# A minibinder against a DUF1579 protein

Our target was a DUF1579 domain-containing protein from a Planctomycetota bacterium, possibly just one domain of it. The site was a stretch of β-strands and adjoining loops, where charged side chains lay beside greasy ones.

The target sequence: MPTRLIKRFGDWLGTWRGTCEFSDGRAGLMQFRLTSVFNGEAIQVDTASYIPESGAPMTRGSGFFSLDRQGRVVNNIYADYLGFAVLVETPDDPEVLSLEGGLPGNMTLTVTMSVANDLMTLSSRVGEGYKSAPGRPRTYTQMKRVGPIQRPKGDAP

The starting binder, 64 residues long: MKKFKYYVNYFKEDDDDEGEVKVYVKKFDDLEEAKKYKDELDEKIKNDPDSDGWVQLYVKEIKE

Every structure and binding effect here was inferred by computation, not observed. Each design was made from the best one so far, the parent, and compared with it. All replacements were in the binder, which met the target mainly through three strands.

## Across the binder's sheet

We begin with E13→F, V21→L and Y58→E. E13 had formed a salt bridge with target R33, V21 had rested on target Y50, and Y58 had covered target A27, P52 and E53. If these replacements were made, binding would probably be severely compromised. No reliable pose emerged. Losing a salt bridge and putting an acid near target E53 were both plausible causes.

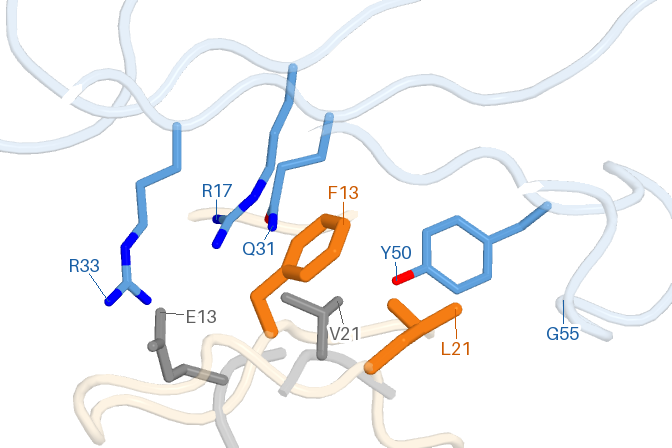
E13→F and V21→L near target R17, R33 and Y50, with old side chains in gray, new ones in orange and target residues in blue. These views use one predicted model apiece and draw its polar contacts as dashes; a bond that most other predictions lack is treated as absent in the text.

Next came G19→S, in a loop where the glycine had grazed target Q31. Think of this as a predicted downgrade to binding. The model could not place the binder with confidence. So faint a contact explained little, though the loop may have needed glycine's flexibility.

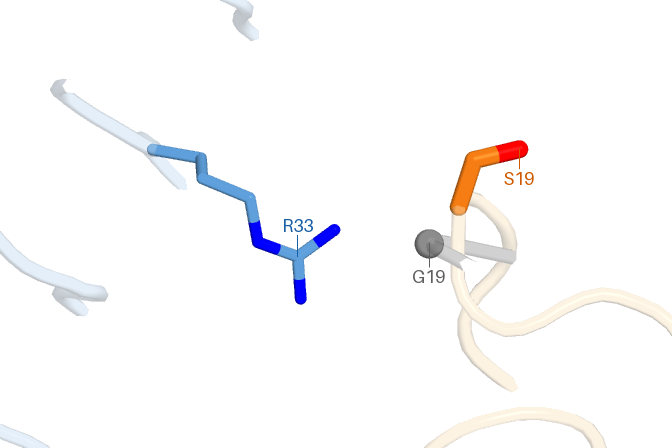
G19→S beside target R33.

The next design combined Y7→L, V23→L and Q56→L. Y7 had leaned on target E53, V23 on target Y50 and G55, and Q56 on target T19. In this mutant, predicted binding was greatly diminished. The pose became uncertain, leaving no way to tell which leucine was responsible.

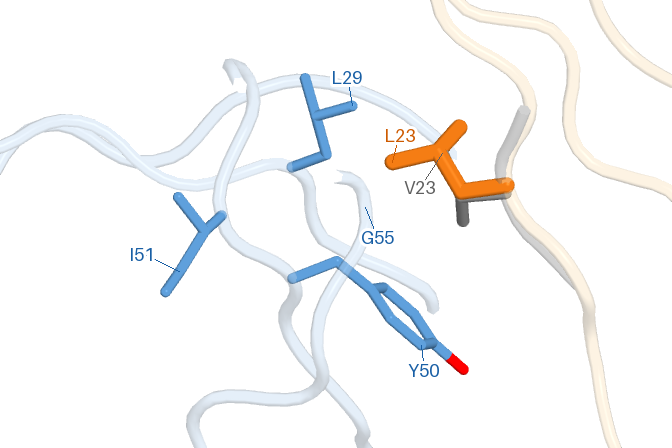
V23→L among target L29, Y50, I51 and G55.

On the third strand, W54→S replaced a tryptophan that had lain against target R17 and G18. With this replacement, binding would probably be improved. The serine hydrogen-bonded to target R17 and touched target V146, while binder Q56 gained packing and a backbone hydrogen bond at target G18. Removing the bulky ring may have let the strand settle closer. This design became the parent.

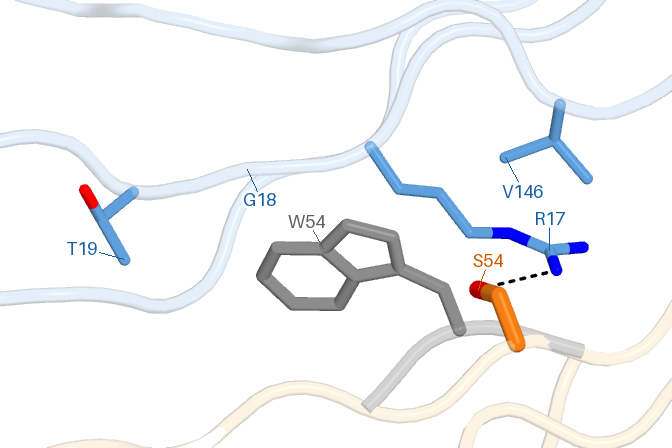
W54→S with target R17, G18, T19 and V146.

On the first strand, Y7→E replaced the ring that lay on target E53. Think of it as a major downgrade to predicted binding. No dependable pose was found. The likely reasons were the loss of a broad packing surface and repulsion between the glutamates.

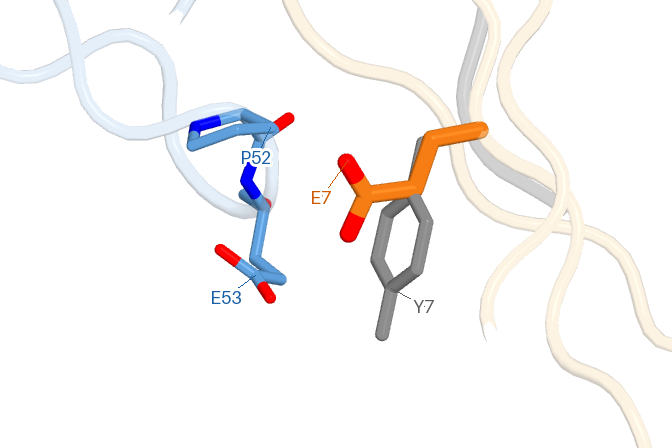
Y7→E near target P52 and E53, with the variant laid onto the earlier design's pose.

## The third strand and the flanking loops

Then came D52→N, Q56→I and Y58→F. The backbone of D52 had hydrogen-bonded to target R17, Q56 had engaged target G18, and Y58 had rested on target A27 and P52. This mutant showed enhanced binding in the model. N52 kept the backbone bond, and F58 kept the ring's contacts. I56 gave up a hydrogen bond but packed on target L29 as well as G18. Greasier side chains plausibly suited this nonpolar patch, though no single replacement could take the credit. All three were carried forward.

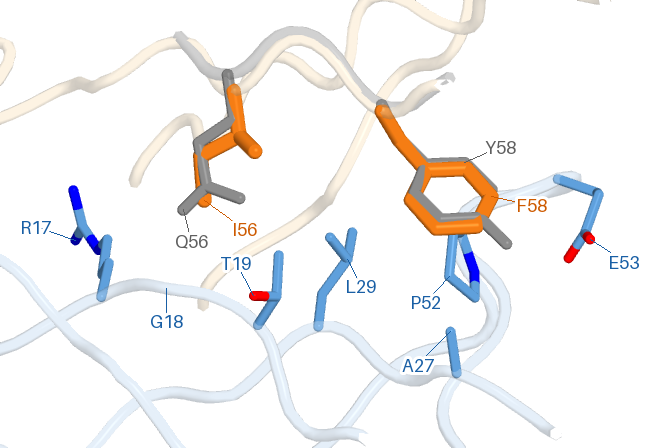
Q56→I and Y58→F facing target G18, A27, L29 and P52.

E20→D shortened a loop residue that had formed a salt bridge with target R60. If this replacement were made, binding would probably be about the same. The aspartate only brushed the arginine, suggesting that the bridge contributed little. The parent kept E20.

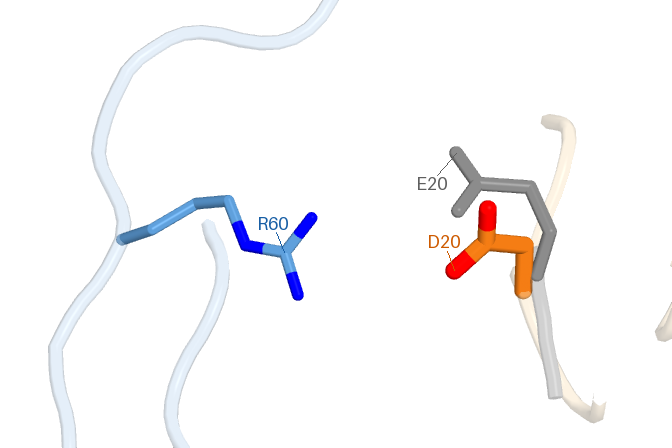
E20→D beside target R60.

Another design joined N9→E, I56→V and F58→H. N9 had touched target L29 and hydrogen-bonded to the backbone of target P52. I56 had packed on target G18 and L29, and F58 on target A27 and P52. Think of the set as a steep downgrade to expected binding. E9 stayed on target L29 but lost the hydrogen bond, as a side chain without a donor would. V56 made no lasting contact, and H58 reached only target P52. Thinner packing and the missing bond may have shared the blame.

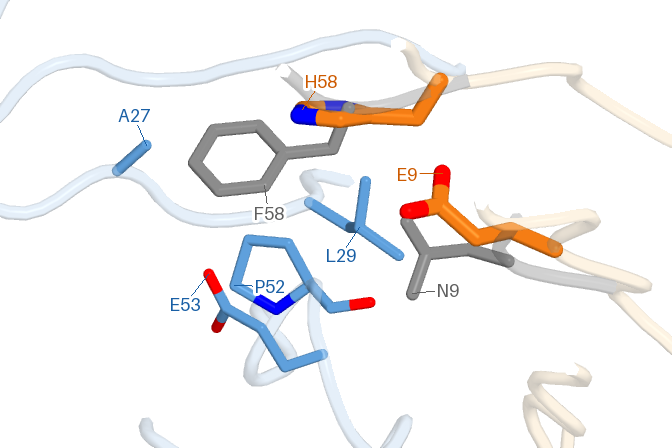
F58→H and N9→E near target A27, L29, P52 and E53.

N52→Q lengthened a residue whose backbone had bonded to target R17. Predicted binding was preserved in the mutant. The bond remained, and binder K60 picked up packing on target E53. Aspartate, asparagine and glutamine had all made this backbone bond, so the side chain probably mattered little. N52 stayed.

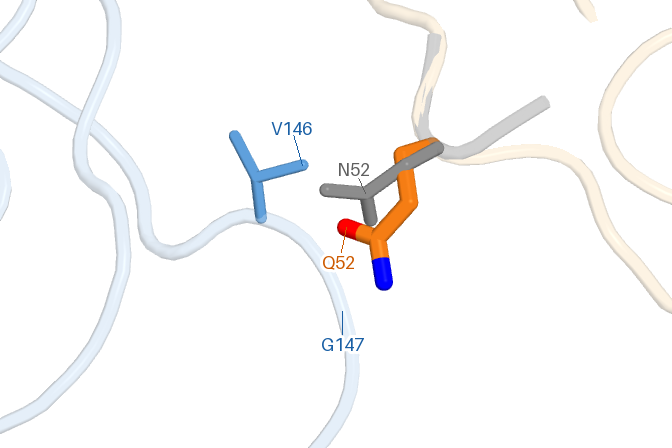
N52→Q near target V146 and G147.

## Around the target's P52–G55 loop

We come to E18→P and V25→T. E18 had made no steady contact, while V25 had packed on target E53 and S54. With these replacements, binding would probably be stronger. P18 just reached target R33. T25 still packed on target S54 and now hydrogen-bonded to the backbone of target S54 and G55, while binder F58 and K60 gained packing on target E53. Threonine has valine's branched shape plus a hydroxyl, which likely suited the loop's exposed backbone. Proline may also have stiffened the binder's own loop. Both passed into the new parent.

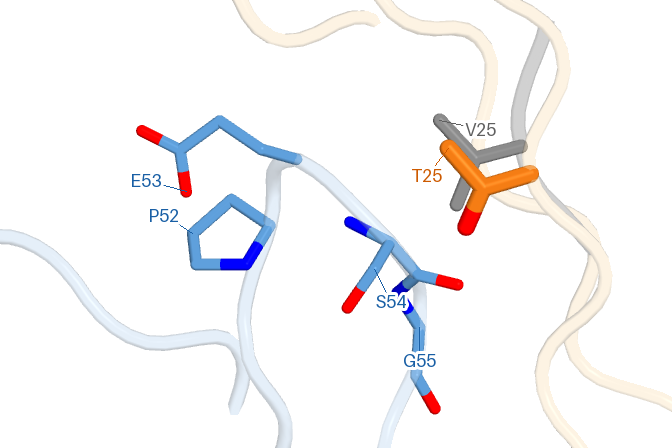
V25→T against target P52, E53, S54 and G55.

Y7→L was then paired with G53→L. Y7 had rested on target E53, and binder G53 had skimmed target R17 and V146. Think of the pair as a large predicted downgrade to binding. L7 packed on target P52 and E53, while L53 only grazed target R17. Binder F58 reached target T19, and binder T25 traded its bonds to target S54 and G55 for one to target P52. Either leucine could have disturbed the fit.

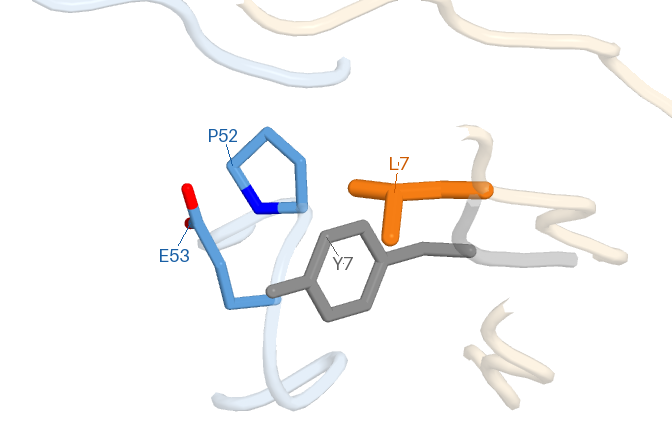
Y7→L beside target P52 and E53.

The next design carried Y7→H, V21→Y and F58→Y. In the parent, Y7 had touched target E53, V21 target Q31, and F58 target A27, P52 and E53. The mutant's modelled binding was sharply diminished. H7 kept its contact, Y58 lost target E53, and Y21 met target R17 and made a backbone hydrogen bond with target Y50. Binder N9 lost its bond to target P52, and binder E13 lost its salt bridge, by then with target R17. Tyrosine at 58 had worked in earlier parents, so crowding at 21 or the smaller ring at 7 seemed likelier causes.

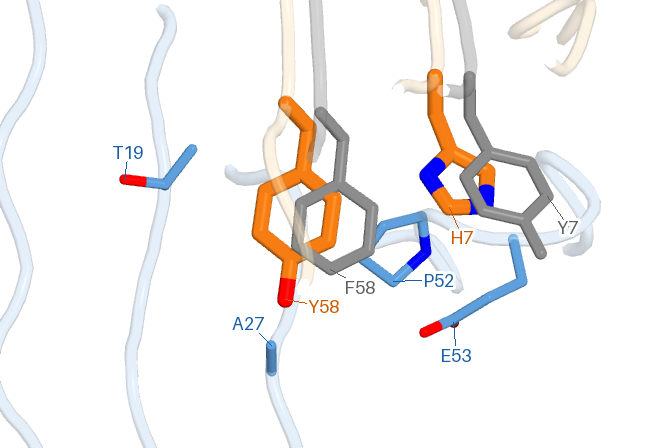
F58→Y and Y7→H near target T19, A27, P52 and E53.

## The periphery and the strands facing target R17 and Y50

D48→H altered a loop residue that had no stable contact with the target. If it were made, binding would probably be essentially untouched. The histidine found no partner either, which likely explained the indifference. The parent was retained.

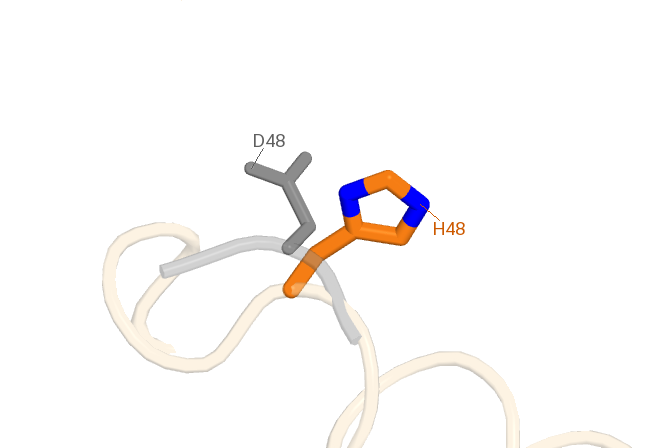
D48→H, with no target residue close enough to be drawn.

Next were F11→R, E13→D and V21→L. F11 had nestled among target R17, L29 and Y50, E13 had paired with target R17, and V21 had touched target Q31. Think of these as a severe downgrade to computed binding. The binder had no convincing placement. An arginine at 11 would bring positive charge to a greasy patch beside target R17, although V21→L had also appeared in an earlier design with an uncertain pose.

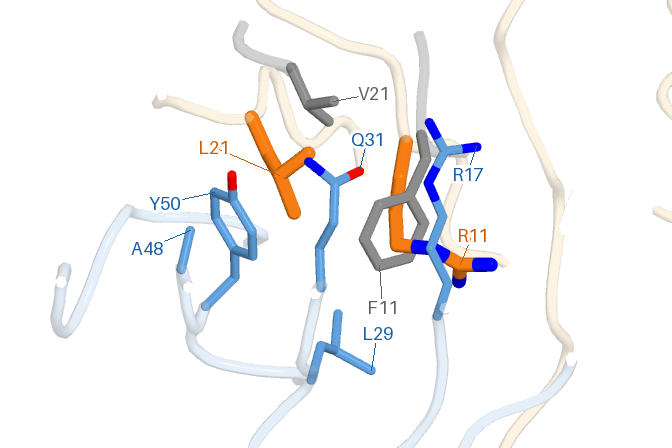
F11→R and V21→L near target R17, L29, Q31 and Y50, with the variant laid onto the earlier design's pose.

Another design took F11→M, E13→L and T25→V. These replaced the ring on target R17, L29 and Y50, the salt bridge to target R17, and the hydroxyl by target S54 and G55. In this mutant, expected binding was diminished. M11 kept the ring's partners and added a backbone bond to target R17, but L13 barely reached target R17 and R33, and V25 merely packed on target S54. New packing by binder V21 and S54 apparently did not make up for the lost polar contacts.

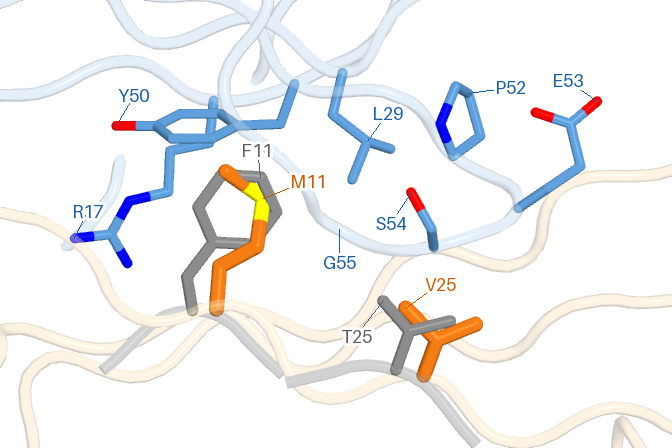
F11→M and T25→V with target R17, L29, Y50, S54 and G55.

Then we had E13→A, G19→W and V23→T. E13 had paired with target R17, G19 had lightly touched target Q31 and R33, and V23 had packed on target Y50 and G55. If these were made, binding would probably be badly compromised. A13 lost the salt bridge, and T23 lost target Y50. W19 reached target D46 and R60, while binder E20 lost its bridge to that arginine and binder T25 let go of target S54. The tryptophan may have displaced its neighbors, but the smaller or more polar side chains at 13 and 23 were suspects too.

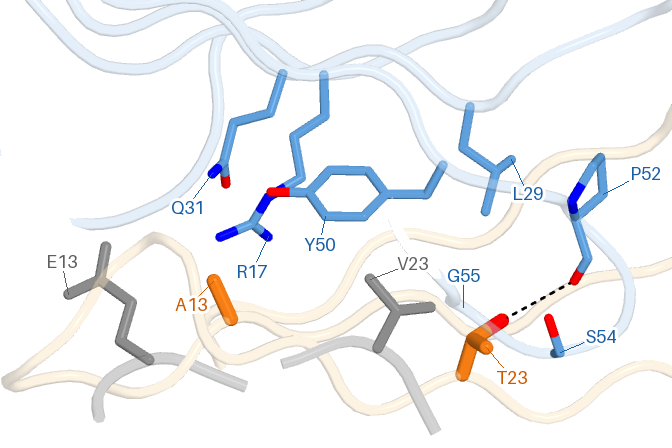
V23→T and E13→A near target R17, Q31, Y50 and G55.

F11→E, G19→Q and E20→W replaced the ring on target R17, L29 and Y50, the glycine near target Q31 and R33, and the acid paired with target R60. Think of them as a heavy downgrade to predicted binding. The binder shifted. E11 hydrogen-bonded to target R17 and Y50 but left target L29. Q19 bonded to target Q31, T47 and G61, and W20 packed on target P57 and R60. Meanwhile, binder N9 lost target L29, binder E13 its salt bridge, and binder T25 its bond to target S54. New contacts at the rim apparently could not replace those at the center.

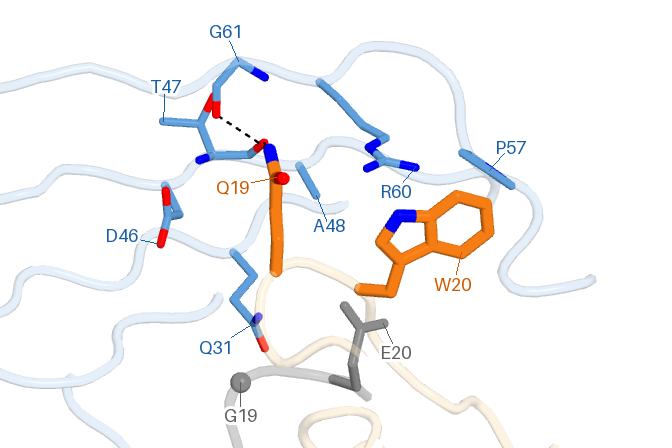
G19→Q and E20→W near target Q31, D46, P57 and R60, with the old binder laid onto the new pose.

## What this target wants

The best design carried E18→P, V25→T, D52→N, W54→S, Q56→I and Y58→F. It was predicted to bind far better than the start, with a confidently modelled interface.

Its sequence: MKKFKYYVNYFKEDDDDPGEVKVYTKKFDDLEEAKKYKDELDEKIKNDPDSNGSVILFVKEIKE

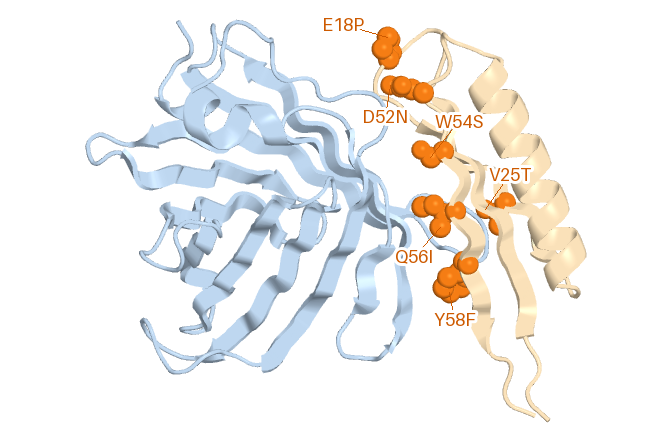
The whole final complex, with the target in pale blue, the binder in pale orange and side chains that differ from the start as orange spheres.

The predictions favored a nonpolar center: binder F11 on target R17, L29 and Y50, binder I56 on target G18 and L29, and binder F58 on target A27, P52 and E53. They also favored tyrosine at binder position 7, against target E53, and compact valines at binder positions 21 and 23.

Around that center, they favored well-placed polar groups. Binder N9 and T25 bonded to the backbone of the target's P52–G55 loop, and binder K60 paired with target E53. Target R17 was met by the binder's E13 carboxylate, its small S54 hydroxyl and its backbone at 52. Binder positions 20, 48 and 52 tolerated the single replacements tried.

The predictions argued against tryptophan at binder position 54, an acid at 7, and giving up the glycine at 19. More tentatively, since those replacements came in groups, they disfavored charge at 11 or 58, an acid at 9, extra bulk at 21, 23 or 53, and losing the glutamate at 13.